A lysine on a loop between two strands marked one edge of the site on human protein NATD1, with a valine and an isoleucine beside it and more polar side chains across the neighbouring strands. The binder was a 94-residue minibinder. Every structure and binding outcome described here came from a predictive model, and none was measured.

Target sequence: MAHSAAAVPLGALEQGCPIRVEHDRRRRQFTVRLNGCHDRAVLLYEYVGKRIVDLQHTEVPDAYRGRGIAKHLAKAALDFVVEEDLKAHLTCWYIQKYVKENPLPQYLERLQP

Starting binder sequence: GRIRIRASPFEEDGVRLLFIRVYQRRDVSEREADRIQRRLERLAEASELPDEELRERARFRRIRRSGPEPGRLLFRFVIPDSREAYEEVVRAVQ

Structure prediction before any mutation:
């Protein structure tokens, strides 16, 4: 059992990595790169009509849950819908939850059943 | 049943369409999912859609998921908004 005189807290090593959402329009996904870019969280969408998207699936690795990553992905996706003046189906359960918790008029008016 | 269908109507270029999402209520075996997939793929490919861009975007897709979501979406595709087309989807998942 060897300890340095001061142990570096695990959280301090990761605090320099702000949550940054990237939007890959070609792959139709939003991503957050995690811990050295080896891990990532994603939100996938597809077009259903010319101006209608389906926000389909959100995936966050278990080790990174509880850090607000899925919230950042959902917000980015819904902001994209608003900015592009699209309509959206919400297949992804998490995004449905996000909208219930954040019922902004600009989101709600663009939702399809 | 083990399968739930959600159909959402929409309109594109004056044509009425249905966005179909197929969910499992509980685990469906890979063999059963493959059987359902083949039937739905044939139906979706046979469906007449109004333009090539929509056909490309509306391509049948099998969803293979992992993650925190409780839902179990298996398939998504678009068909014409007709009773006959919808009833064929219902039959294909049985």
């Amino acid at each position: 059992m060897a300890h340095s005189a001061a142990a570096v807290p695990l959280g301090a090593l990761e605090q320099g990595c702000p949550i940054r959402v990237e939007h890959d329009r070609r792959r139709r996904q939003f991503t957050v790169r995690l811990n050295g870019c080896h891990d990532r969280a994603v939100l996938l969408y597809e077009y259903v009509g010319k101006r209608i998207v389906d926000l389909q699936h959100t995936e966050v690795p278990d080790a990174y849950r509880g850090r607000g990553i899925a919230k950042h992905l959902a917000k980015a996706a819904l902001d994209f819908v608003v900015e592009e003046d699209l309509k959206a189906h919400l297949t992804c359960w998490y995004i449905q939850k996000y909208v219930k918790e954040n019922p902004l008029p600009q989101y709600l008016e663009r939702l399809q059943p | 049943g083990r399968i739930r269908i959600r159909a959402s109507p929409f309109e594109e270029d004056g044509v009425r369409l249905l966005f179909i999402r197929v969910y499992q209520r509980r685990d469906v075996s890979e063999r059963e999912a493959d059987r359902i997939q083949r039937r739905l793929e044939r139906l979706a490919e046979a469906s007449e859609l109004p333009d090539e861009e929509l056909r490309e975007r509306a391509r049948f897709r099998r969803i293979r998921r992992s993650g925190p979501e409780p839902g179990r979406l298996l398939f998504r595709f678009v068909i014409p908004d007709s009773r006959e087309a919808y009833e064929e989807v219902v039959r294909a998942v049985q």

That lysine, target K50, met binder residues E12, D13, D51 and R57, while binder F10 and F19 rested on target V48. Below, residues belong to the binder unless marked as the target's, and the baseline is the best design at the time of each trial.

Trial 1 combined Q24K, in strand 2, with the loop edit D27G, and gave a predicted gain. Neither position held a steady target contact before or after. Elsewhere, R65 gained a backbone hydrogen bond to target H57 and P68 settled against target W93, while R21 stopped packing against target T91. The effect was presumably indirect and could not be assigned to either edit. Both entered the baseline.

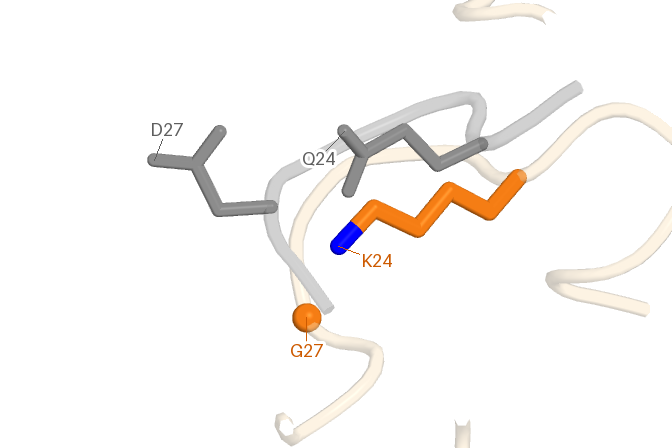
Q24K and D27G, with old side chains gray and new ones orange; target residues, blue in close-ups, are too distant to appear here. These views use one predicted model apiece and draw its polar contacts as dashes; only those that persist from model to model count as bonds in the text.

Trial 2, D13E, was predicted to be neutral. Either acid formed a salt bridge from this loop to target K50, suggesting that the pairing tolerated an extra methylene group. D13 stayed.

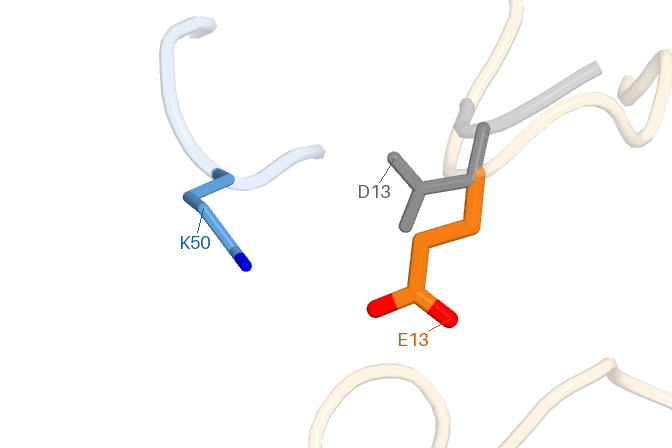
D13E beside target K50.

Trial 3 made R57E in helix 2 and produced a large predicted loss. The arginine had lain against target Y47 and G49; with glutamate, the model could not place the binder reliably. The shorter, oppositely charged side chain probably could not reproduce that packing, and R57 was retained.

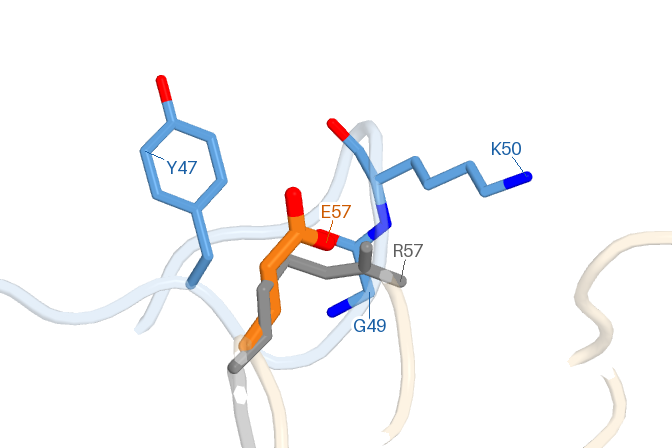
R57E with target Y47, G49 and K50.

In trial 4, L43V, S66E and P68D together made the design less likely to bind, by the model. Position 43, in helix 1, had no steady target contact in either form. In the loop, S66 had grazed target Q56, H57, C92 and W93, and P68 had leaned on that tryptophan, but neither new acid held a contact. R65 also lost its backbone hydrogen bond to target H57. No single edit could be blamed, and all were dropped.

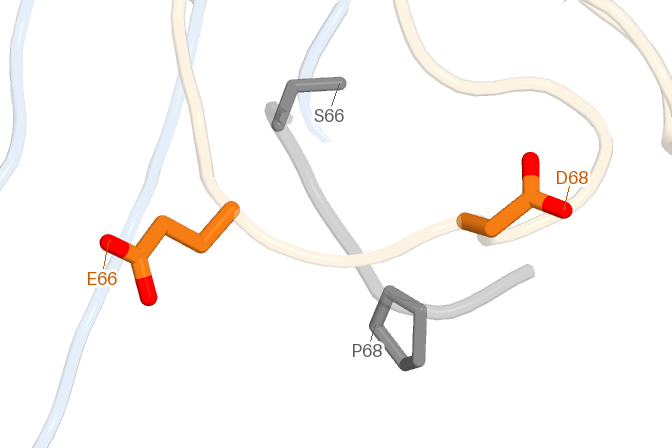
S66E and P68D, with the old binder overlaid on the new pose and no target residue near enough to draw.

Trial 5 grouped R6K, the reversion G27D and P68D, with no appreciable predicted change. In strand 1, lysine packed against target P113, which arginine had only brushed. Position 27 remained out of contact, and position 68 again lost target W93. Small effects may have cancelled, and the baseline stood.

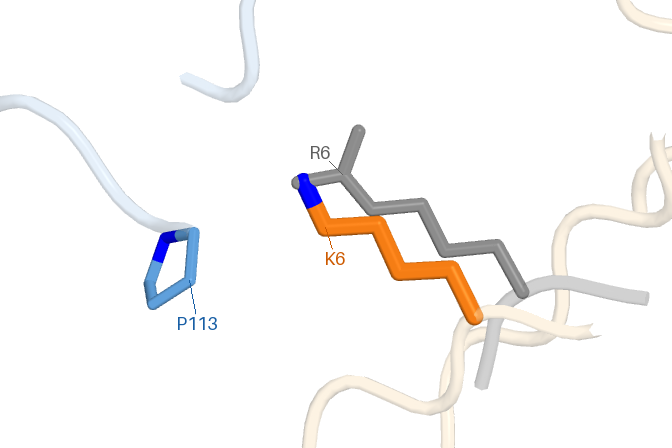
R6K next to target P113.

Trial 6 isolated P68D, which was predicted to be neutral. The aspartate gave up proline's packing on target W93 and only skimmed the target's R65, while salt bridges appeared from R21 to target D54 and from D51 to target K50. Losing the proline thus seemed insufficient to explain trial 4. The edit was not kept.

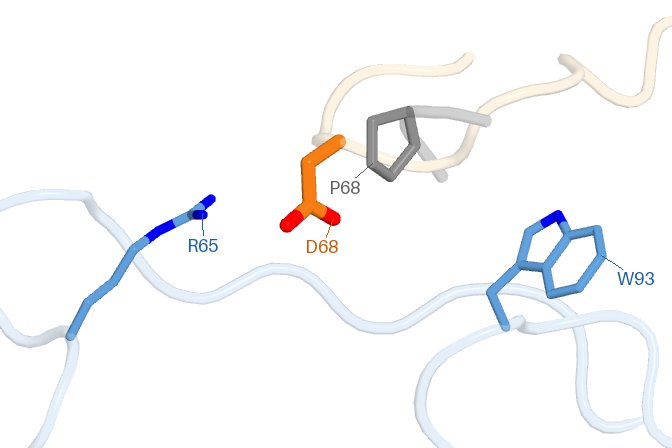
P68D with the target's R65 and W93.

Trial 7 paired R76S with D81V and was predicted to be beneficial. In strand 4, R76 had hydrogen bonded to the backbone of target Y47; serine bonded to target Q56 instead. Loop position 81 had no steady contact either way. Some contacts elsewhere were lost, including P68 with target W93, but F10, L73 and V78 gained packing against target G49, Q56 and V48, respectively. A smaller residue at 76 may have let the sheet sit closer, although neither edit was tested alone. Both were carried forward.

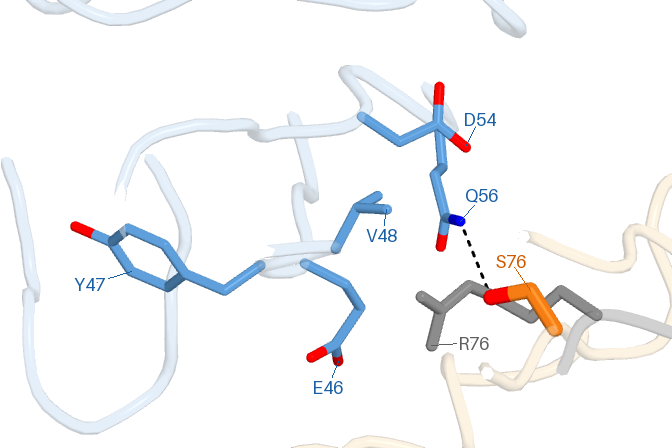
R76S among target E46, Y47, V48, D54 and Q56.

Trial 8 tested R6K by itself and yielded a slight predicted gain. Both side chains made only glancing contact with target P113, so the contacts did not explain the difference. K6 joined the baseline.

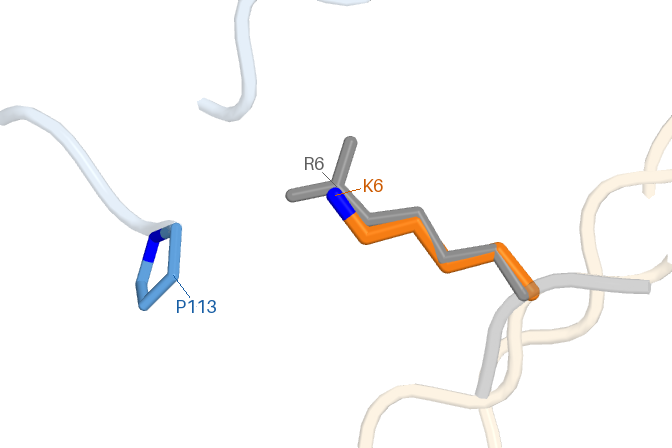
R6K and target P113.

With E12N, trial 9 left the design far less likely to bind, by the model. From strand 1, the glutamate had packed along target G49 and K50 and hydrogen bonded to the lysine's backbone. With asparagine, no dependable arrangement of the complex emerged. Being shorter and uncharged, it plausibly lacked the reach or the attraction to hold this loop. E12 stayed.

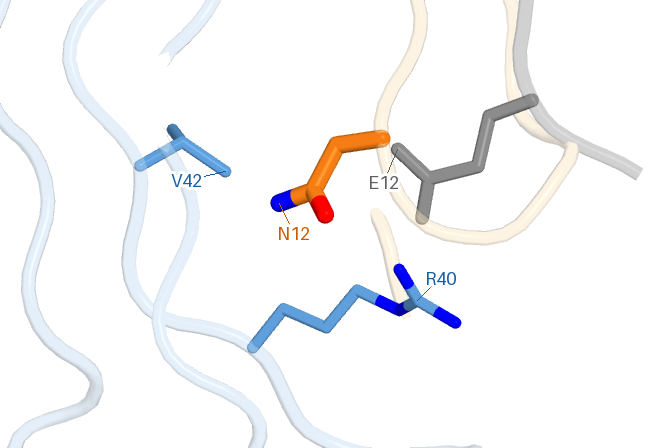
E12N with target R40 and V42, the old binder superimposed on the new pose.

Trial 10 returned to L43V and S66E, and the prediction was essentially unchanged. Neither position engaged the target steadily before or after, and the pair was set aside. The loss in trial 4 may therefore have required all three edits, or depended on that earlier baseline.

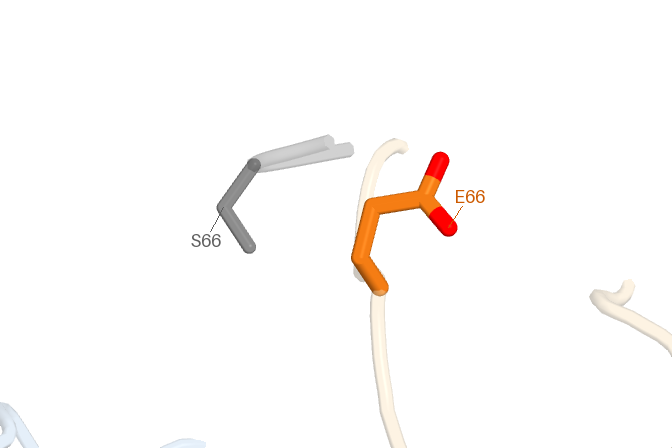
S66E, with the old binder overlaid on the new pose and no target residue within drawing range.

Trial 11 introduced P80R in strand 4, for a predicted gain. Neither residue made a steady target contact. However, R57 gained a backbone hydrogen bond to target R28, and R59 packed against the same residue. R61 was no longer close to that positive charge, and it bonded to the backbone of target Y45. Proline restricts the backbone and lacks an amide hydrogen, so replacing it may have eased the strand into a better shape. R80 was adopted.

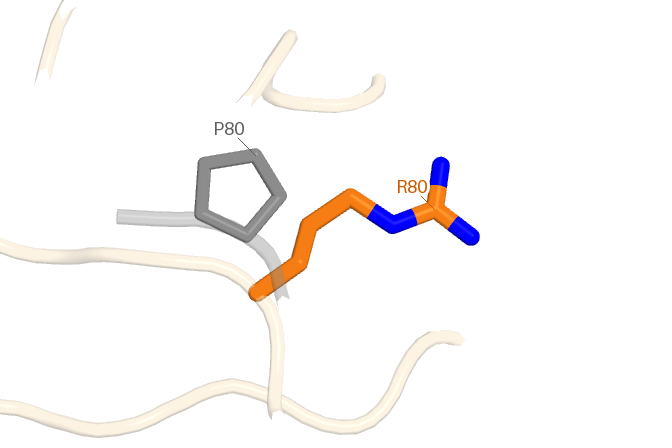
P80R, with no target residue close enough to show.

Trial 12, the loop edit R65Y, made binding more likely, by the model. Arginine had by then been resting against target E59, whereas tyrosine lay against target H57. An aromatic ring offers a broad, flat face to a histidine, which may have suited this spot better than a flexible cation. Y65 became part of the baseline.

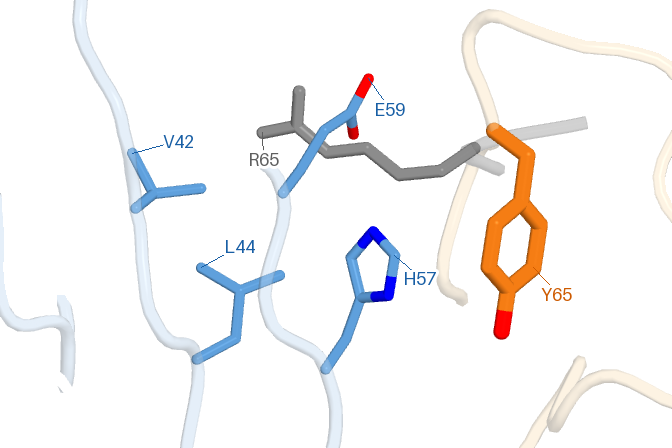
R65Y with target V42, L44, H57 and E59.

Trial 13 made another loop edit, R59N, which was predicted to be deleterious. Arginine had packed against target R28 despite their like charges; asparagine hydrogen bonded to target E46 instead. Meanwhile, D51 and E53 lost contacts with target K50. The new bond and the relief of repulsion apparently did not repay those losses, so R59 remained.

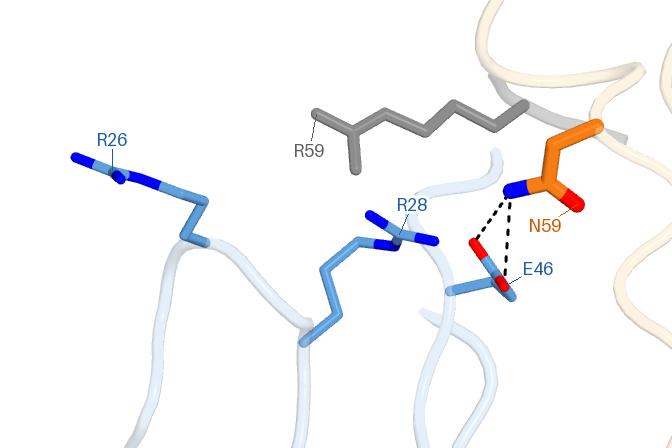
R59N with target R26, R28 and E46.

Trial 14, L73T in strand 4, brought a predicted loss. Leucine had spanned target Q56 and T91, and threonine held neither. The backbone hydrogen bonds from E56 and R57 to target R28 also disappeared. Even polar residues present carbon surfaces for packing, and threonine was probably too short to reach them. L73 was kept.

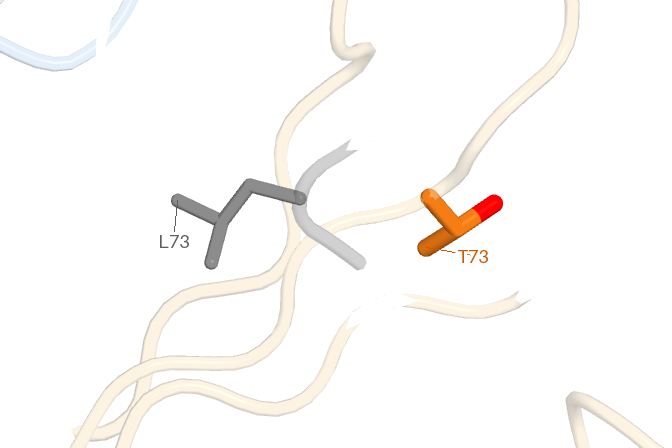
L73T, with the old binder placed on the new pose and no target residue near enough to appear.

Trial 15 combined Y23F, L43V and D51S for a slight predicted gain. In strand 2, phenylalanine lay against target T91 as tyrosine had, suggesting that the hydroxyl was dispensable. Position 43 still had no steady contact. Loop residue D51 had packed against target K50 and formed a salt bridge with it, whereas serine scarcely reached it. These contacts did not account for the gain, and no edit could take sole credit. All three were kept.

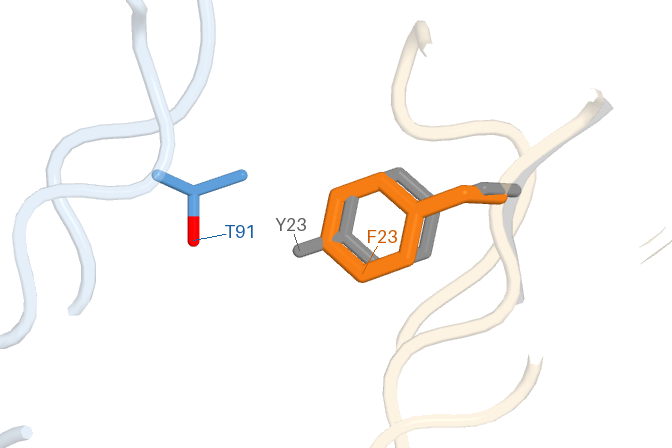
Y23F against target T91.

The design from trial 15 was the best overall and, by the model, far more likely to bind than the starting one. It carried R6K, Y23F, Q24K, D27G, L43V, D51S, R65Y, R76S, P80R and D81V.

Final binder sequence: GRIRIKASPFEEDGVRLLFIRVFKRRGVSEREADRIQRRLERVAEASELPSEELRERARFRRIRYSGPEPGRLLFSFVIRVSREAYEEVVRAVQ

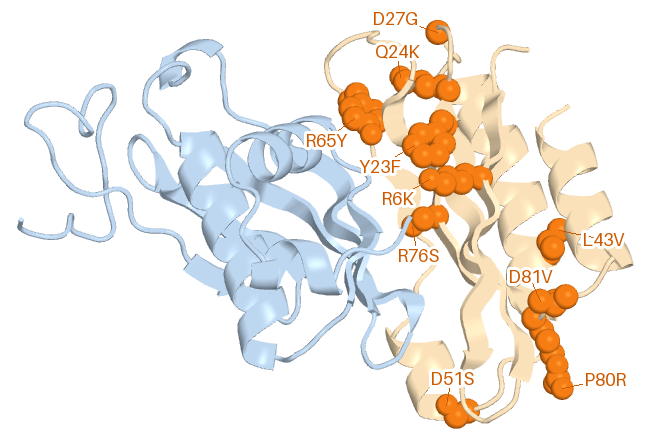
The final complex, with the target pale blue, the binder pale orange and side chains that differ from the start as orange spheres.

Above all, the predictions favored a firm hold on the target segment from Y47 to K50, with glutamate at binder position 12 and arginine at 57. Acids at 13 and 53 paired with target K50, and either acid served at 13. F10, F19 and V78 covered target V48 with hydrophobic side chains, though no trial tested them. Across target Q56, H57 and T91, the favored designs had leucine at 73, aromatic rings at 23 and 65, and a small hydrogen-bonding residue at 76. Arginine was preferred to asparagine at 59 and, away from direct contact, to proline at 80.

The edits to avoid, according to the predictions, were a charge reversal at 57 and short polar replacements for the longer packing side chains at 12, 59 and 73, even where the replacement removed an apparent charge repulsion.